# Antibody side chains at the surface of a bacterial cold-shock domain

A loop lysine was the most distinctive residue of the site, lying between the heavy and light chains of an antibody Fv. It belonged to the target, a bacterial cold-shock domain (CSD)-containing protein. All structures and outcomes described here came from computational prediction, and none from experiment.

Target sequence: MSVNGKVKWFNGTKGYGFIAREDKEKDVFVHISAVKAAGLNALKQGEDVIFDVDIAAKGPCAVNLQKTDILPHESK

Starting Fv: VH: EVQLVQSGAEVKKPGESLKISCKGSGYTFTNSIIGWVRQMPGKGLEWMGYIFPGFSNIRYSEKFKVQVTISADKSISTAYLQWSSLKASDTAMYYCARLVDLEPGVATYGVWGQGTLVTVSS VL: DIVMTQTPLSLSVTPGQPASISCRSSQSLENEIWPNSLHWYLQKPGQSPQLLIYEASNRFSGVPDRFSGSGSGTDFTLKISRVEAEDVGVYYCMQNLEVPLTFGQGTKVEIK

Predicted starting complex, target first:
């Protein structure tokens, strides 16, 4: 269901961009409405995200978007 | 050149099974949605459903959900439309079409197969 | 389901004269994400449908400039500035804002 990916590009003026999936499947369209729903104003190239893919009439688009931060884990 | 080539015309009797094909070439088959569209004799176009082969994702129009099966074989870049038991009312032309990305966030059916005529009669 | 209604259903045109086809949807074909998800197709006699206009007003590659589309929301128009013999066929509007995709009933254009 949820997919990890990395922002390929995002155009804040046009209000959309694309996310490259970690699993190397087709890039996923992301609209600024999903970005704003995540509490963000924009995305930057290279940011790590997790999202669900809605395959609508126009193909795959990102929903339920969240940024993912890689946090250091303490070694045992 | 992007092409969709459909299997040939079929003449069938009620109750028989049928599987018709749509072979894609000139593009990465797994990256595009393939839709199926019915046109009954003298009638308009009806969207039946689609498959996204890369995700094995399939959606049906509610009207067709129990009447047909949509599938694909990625190894030969081919989508299928299949009936387990044909009815006379299935007599129609069937088109496959590829969803084309025209601009970012803009896509519609831009490449169409030549159509497969299915005739079901006693 | 979004209902697409075309008028007229049949149109007989003198060669060289303009033609206009209306398409109305039961709900808006645009939202915050997707602008005007309305497309026009032509099916010439004995042929597969072919894309003419996408997103209400953009001509698809290779489509002559005598074809133009306009409209937004629920009300859309396809115009042919001067009808030629090769323009004969059935014109369909189609929405892909939501699944299921739906077509208008078609408008048959003939030369008189």

Residues were numbered sequentially along each chain, without an antibody numbering scheme. The lysine, target K58, was surrounded by CDR-H3, CDR-L1 and CDR-L3. Nearby, CDR-H2 covered target I55 on a strand, while CDR-H1 and CDR-H3 met another loop lysine, target K26. Each mutant was made from, and compared with, the best design so far, termed the template.

## 1. Heavy-chain N57K

Heavy-chain N57 in CDR-H2 rested against target I55. With lysine in its place, the mutant ranked lower and was set aside. No reliable pose emerged, but a long, charged side chain may have been a poor neighbour for isoleucine.

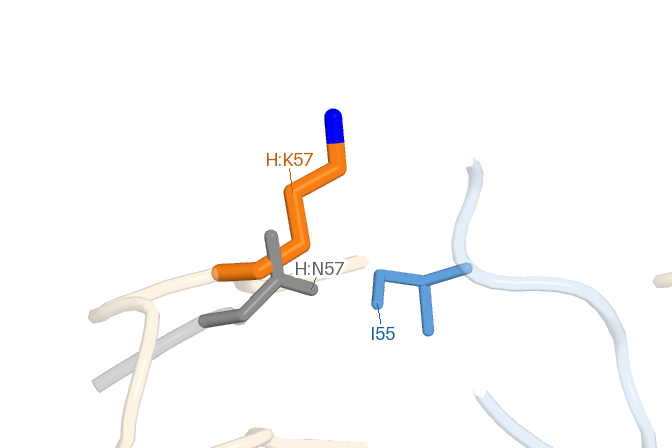
Heavy-chain N57K beside target I55, with the old side chain gray, the new one orange and the target blue. In every panel, a dashed line is a polar contact in that particular model; only those that persist from model to model count as bonds in the text.

## 2. Light-chain W34D

Aspartate replaced light-chain W34, the CDR-L1 residue lying against target F29, K58 and C61. The mutation was predicted to be damaging and was dropped. Although the new arrangement was uncertain, a small carboxylate probably could not supply the broad packing surface of an indole.

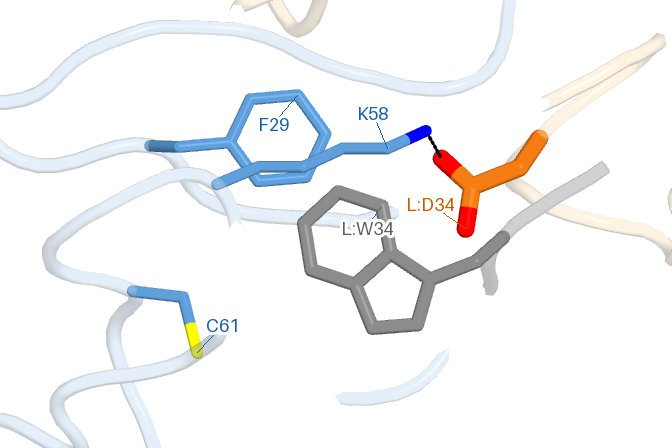
Light-chain W34D with target F29, K58 and C61.

## 3. Heavy-chain F55Y

This mutation added a hydroxyl to heavy-chain F55, a CDR-H2 ring touching target R21 and I55. Superior by the score, the mutant became the template. The tyrosine kept those contacts, hydrogen-bonded to target R21 and reached V53 and P60, while heavy-chain N31 gained packing against target K26. Tyrosine plausibly suited a place where a hydrophobic patch bordered an arginine.

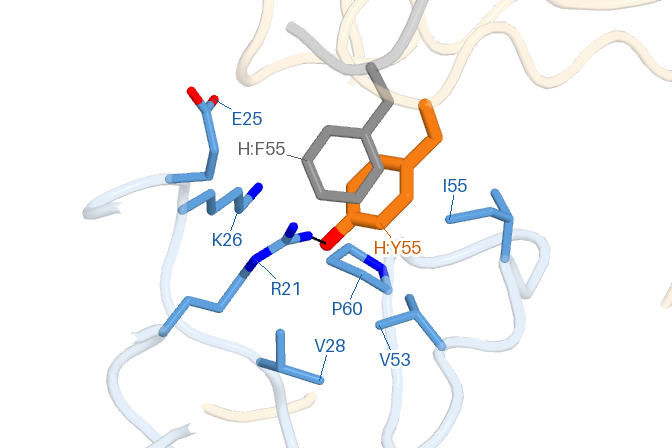
Heavy-chain F55Y among target residues including R21, V53, I55 and P60.

## 4. Heavy-chain D101S + light-chain L101M

Serine replaced heavy-chain D101, the CDR-H3 salt-bridge partner of target K26, and methionine replaced light-chain L101, which grazed target A57 from CDR-L3. The pair ranked far lower and was discarded. The model could not place the mutant confidently. Loss of the charge pair was a likely cause, although neither mutation was tested alone.

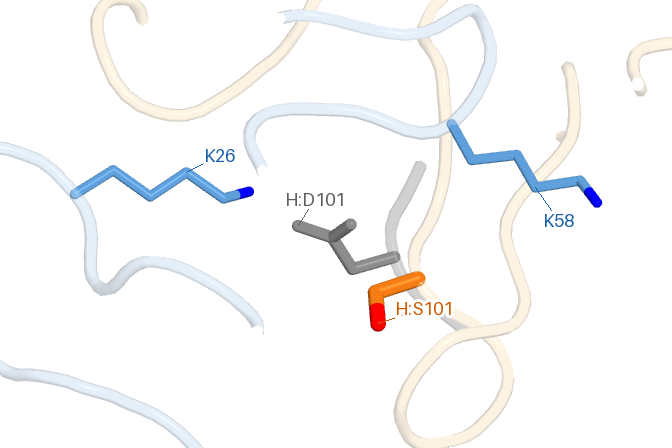
Heavy-chain D101S with target K26 and K58.

## 5. Heavy-chain A107V

Heavy-chain A107, packed against target K58 from CDR-H3, was enlarged to valine. The mutant was expected to be a weaker binder, so alanine stayed. Valine still touched the lysine, but heavy-chain N31 lost its backbone hydrogen bond to target K26, and heavy-chain P104 left target Y16. The branched side chain may have shifted the neighbouring loops.

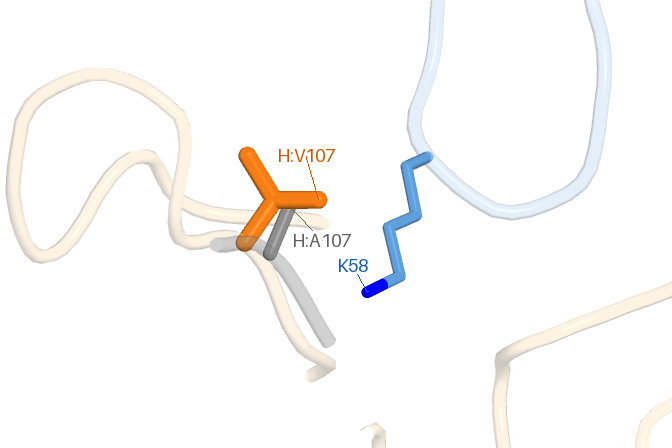
Heavy-chain A107V next to target K58.

## 6. Light-chain S37R

In CDR-L1, light-chain S37 hydrogen-bonded to target K58. Arginine here made the Fv much less likely to bind, by the model, and was not kept. No dependable structure resulted, but a large cation would probably have both crowded and repelled the lysine.

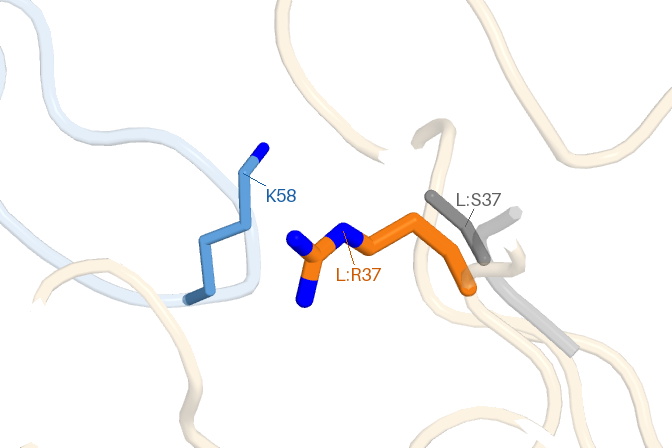
Light-chain S37R next to target K58.

## 7. Heavy-chain N57D + light-chain I33S

Heavy-chain N57, against target I55, became aspartate, and light-chain I33 in CDR-L1, against target H31, became serine. This combination was far inferior by the score, and the template stood. Its geometry remained unresolved. A charge beside target I55, as in the N57K mutant, or reduced packing on target H31 could have contributed.

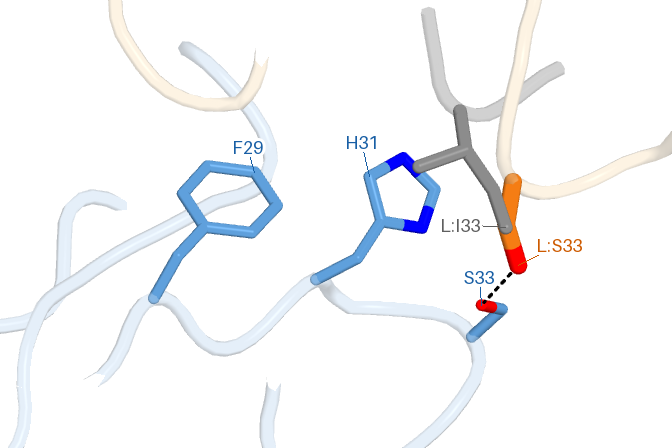
Light-chain I33S with target F29, H31 and S33.

## 8. Heavy-chain R59K

Lysine was substituted for heavy-chain R59, a CDR-H2 residue in marginal contact with target I55. The mutation was predicted to be tolerated, with essentially unchanged rank, and was not carried forward. Lysine hydrogen-bonded to the backbone of target I55, and heavy-chain Y50 gained contact with target A57. The cost of ordering a flexible side chain may have offset these gains.

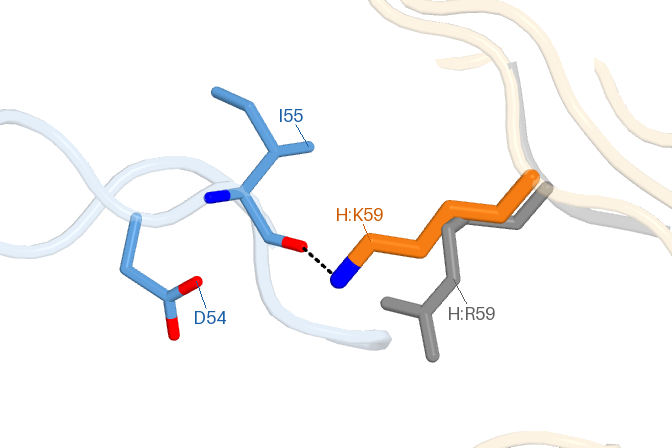
Heavy-chain R59K near target D54 and I55.

## 9. Heavy-chain N31L + Y50G

Leucine replaced heavy-chain N31 in CDR-H1, which touched target K26 and bonded to it through the antibody backbone. Glycine replaced heavy-chain Y50 in CDR-H2, which lay against target I55 and hydrogen-bonded to its backbone. The mutant ranked lower and was left behind.

Leucine contacted target E25 and K26, whereas glycine scarcely reached I55. Heavy-chain I33 and N57 found new contacts, but heavy-chain Y55 lost target I55 and P60, and heavy-chain L99 lost target K58. This suggested repacking around the missing ring, though the mutations' effects could not be separated.

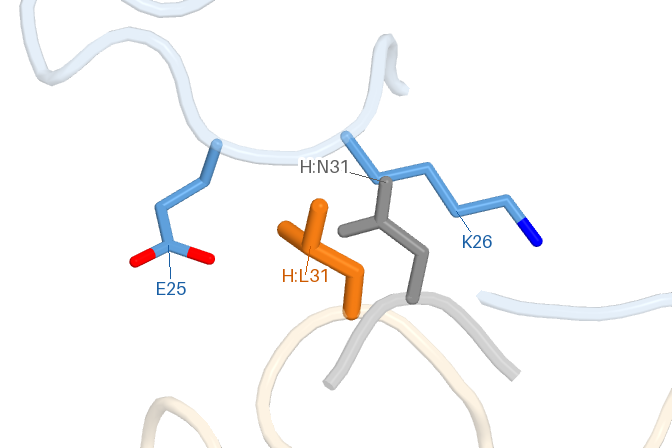
Heavy-chain N31L with target E25 and K26.

## 10. Light-chain E32T

Light-chain E32 in CDR-L1, whose backbone hydrogen-bonded to target H31, was changed to threonine. The result was inferior by the score, and glutamate was retained. The backbone bond survived, so the contacts did not explain the decline.

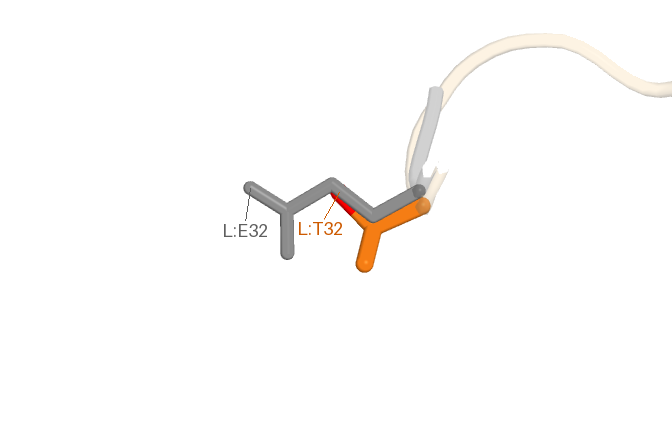
Light-chain E32T, with no target residue close enough to be drawn.

## 11. Heavy-chain S32Y

Heavy-chain S32 in CDR-H1 had no consistent contact with the target. Its tyrosine mutant ranked higher and became the template. The ring only brushed target K26; heavy-chain Y50 gained packing against target A57, and heavy-chain N31 lost its backbone bond to target K26. The benefit may have been indirect, as these changes gave no clear explanation.

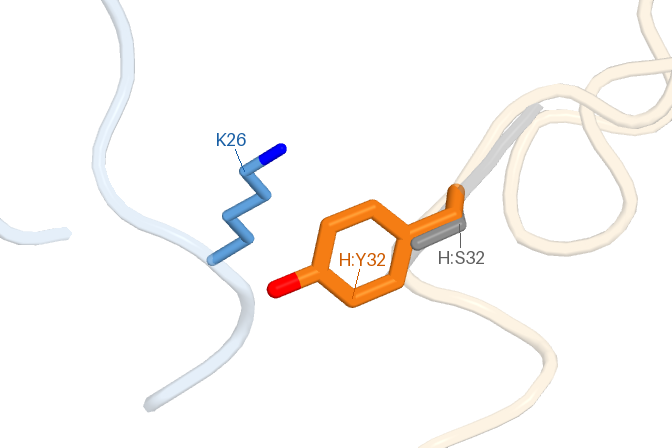
Heavy-chain S32Y beside target K26.

## 12. Light-chain W34Q

Glutamine replaced light-chain W34, which in this template lay against target F29 and K58. A much weaker binder was expected, and tryptophan stayed. Glutamine retained the lysine but lost the phenylalanine, and heavy-chain P104 parted from target W9. New contacts from heavy-chain Y50 to target A56 and heavy-chain Y55 to target R21 evidently did not compensate. Together with W34D, this suggested a need for a large aromatic surface.

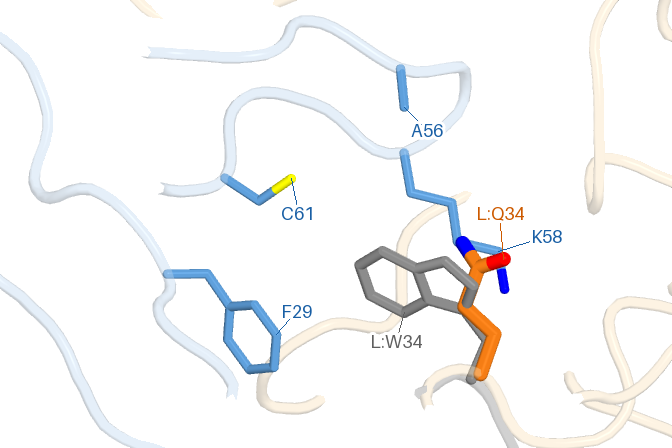
Light-chain W34Q with target F29, A56, K58 and C61.

## 13. Heavy-chain P104I + light-chain N96Y

Heavy-chain P104 in CDR-H3, seated on target W9, Y16 and F18, became isoleucine; light-chain N96 in CDR-L3, against target K58, became tyrosine. The pair was predicted to be severely damaging and was rejected. With no trustworthy pose, the cause stayed open: losing proline may have loosened the loop, or tyrosine may have crowded the lysine.

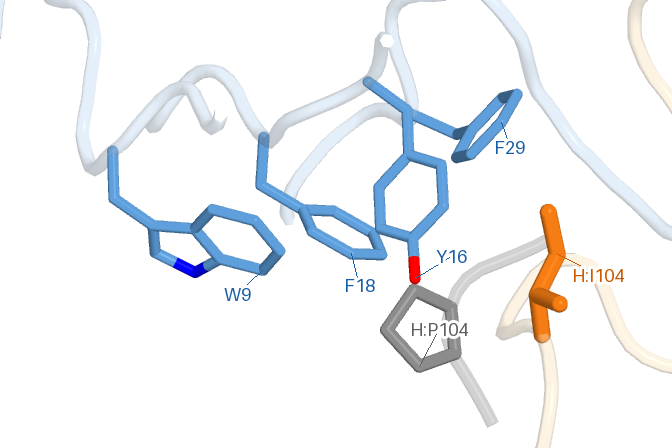
Heavy-chain P104I, laid onto the earlier design's pose, with target W9, Y16, F18 and F29.

## 14. Heavy-chain G105W

Heavy-chain G105 in CDR-H3 made only glancing contact with target F29 and K58. With tryptophan there, the mutant ranked far lower and was not adopted. The indole did pack against target F18 and F29, and heavy-chain Y55 gained contact with target R21. Those additions did not account for the fall; the loop may have needed glycine's small size or backbone freedom.

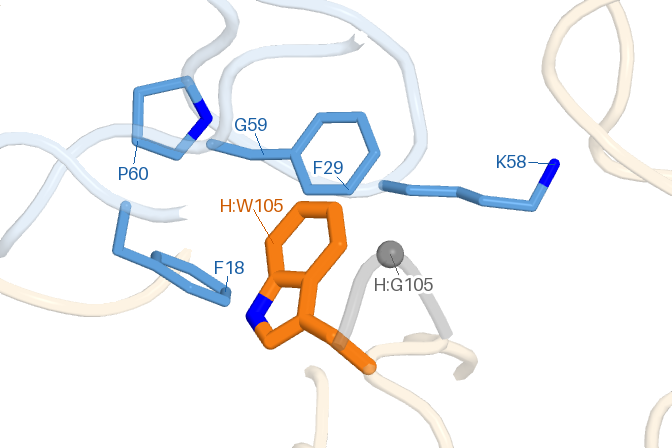
Heavy-chain G105W among target F18, F29, K58, G59 and P60.

## 15. Heavy-chain N31H + Y32Q

In CDR-H1, histidine replaced heavy-chain N31, which lay against target K26, and glutamine replaced heavy-chain Y32, which skimmed it. The mutant was more likely to bind, by the model, and became the template. Histidine kept the packing, bonded to target K26 through its own backbone, and also hydrogen-bonded to the lysine's backbone. Glutamine formed a hydrogen bond to the same lysine. This richer polar network plausibly helped, but neither mutation could be credited alone.

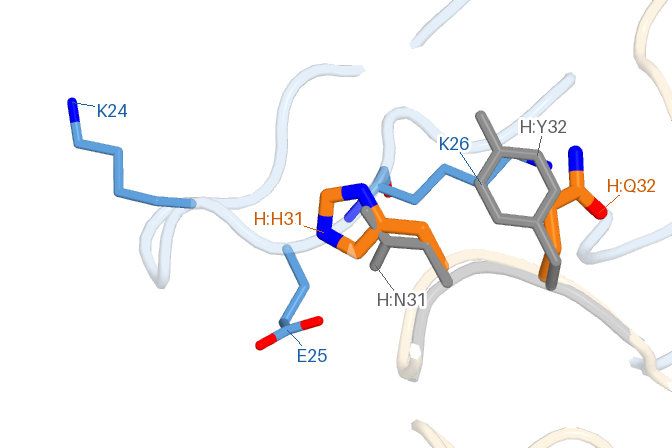
Heavy-chain N31H + Y32Q with target K24, E25 and K26.

## 16. Heavy-chain G105E + light-chain I33H

Heavy-chain G105, lightly touching target F18, F29 and K58, became glutamate, while light-chain I33, against target H31, became histidine. By the score the mutant was far inferior, leaving the template unchanged. Its contacts could not be assigned with confidence. Both positions had featured in earlier lower-ranked mutants, consistent with a preference for glycine at the first, a hydrophobic residue at the second, or both.

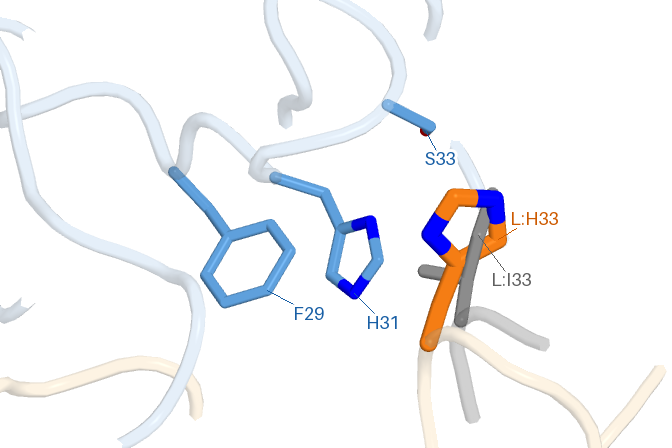
Light-chain I33H with target F29, H31 and S33.

## 17. Heavy-chain Q32Y + light-chain V99W

Heavy-chain Q32, hydrogen-bonded to target K26, returned to tyrosine, and light-chain V99 in CDR-L3, just reaching target A57, became tryptophan. The combination was predicted to be advantageous and was carried forward.

Tryptophan covered target A56 and A57 and hydrogen-bonded to the backbone of I55, while heavy-chain Y50 regained packing on that isoleucine. Tyrosine made little contact with target K26, and heavy-chain H31 lost its backbone bond to that lysine. The indole's contacts may have outweighed these losses, although its contribution was not isolated.

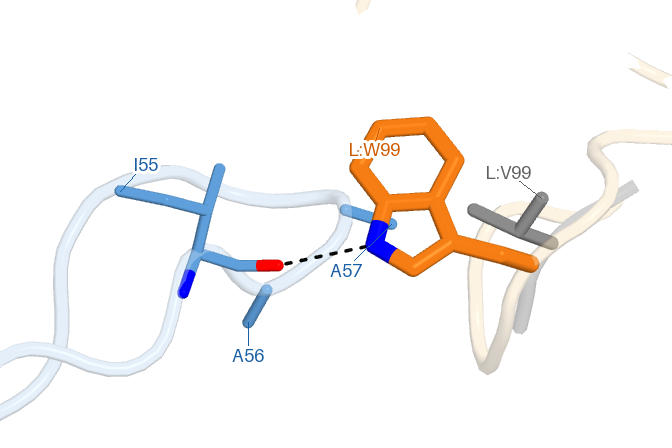
Light-chain V99W with target I55, A56 and A57.

## The resulting design and the preferences of the site

Mutant 17 was the best overall and ranked far higher than the starting Fv, with a confidently predicted interface. It carried heavy-chain N31H + S32Y + F55Y and light-chain V99W.

Final Fv: VH: EVQLVQSGAEVKKPGESLKISCKGSGYTFTHYIIGWVRQMPGKGLEWMGYIFPGYSNIRYSEKFKVQVTISADKSISTAYLQWSSLKASDTAMYYCARLVDLEPGVATYGVWGQGTLVTVSS VL: DIVMTQTPLSLSVTPGQPASISCRSSQSLENEIWPNSLHWYLQKPGQSPQLLIYEASNRFSGVPDRFSGSGSGTDFTLKISRVEAEDVGVYYCMQNLEWPLTFGQGTKVEIK

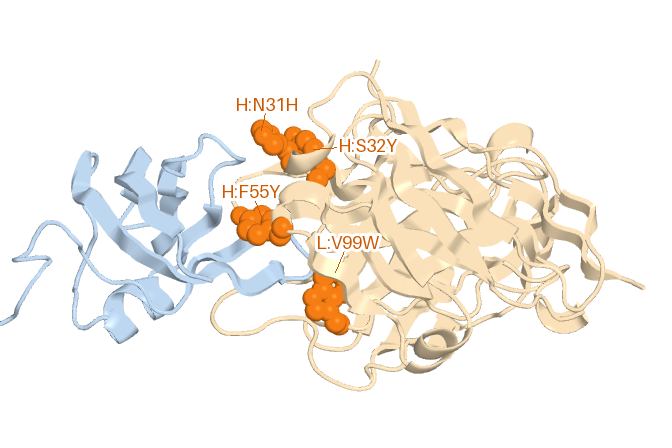
The whole final complex, with the target pale blue, the binder pale orange and side chains differing from the start as orange spheres.

The predictions favored enclosing target K58 with compact or uncharged neighbours: heavy-chain L99 and A107 for packing, light-chain S37 and N96 for hydrogen bonds, and light-chain W34 as an aromatic bridge to target F29. Heavy-chain P104, followed by G105, suited the aromatic patch of target W9, Y16 and F18, and light-chain E32 and I33 suited target H31.

Around target I55, the model preferred aromatic residues with hydrogen-bonding groups, namely heavy-chain Y50 and Y55 and light-chain W99, alongside the unvaried heavy-chain F52. At target K26, it favored acidic heavy-chain D101, with heavy-chain H31 and Y32 nearby. Several of these preferences rested only on paired mutations.

The predictions argued against added bulk at heavy-chain 105 or 107, charge at heavy-chain 57, a large cation at light-chain 37, and smaller polar replacements for light-chain W34. Additional contacts alone did not ensure a higher rank.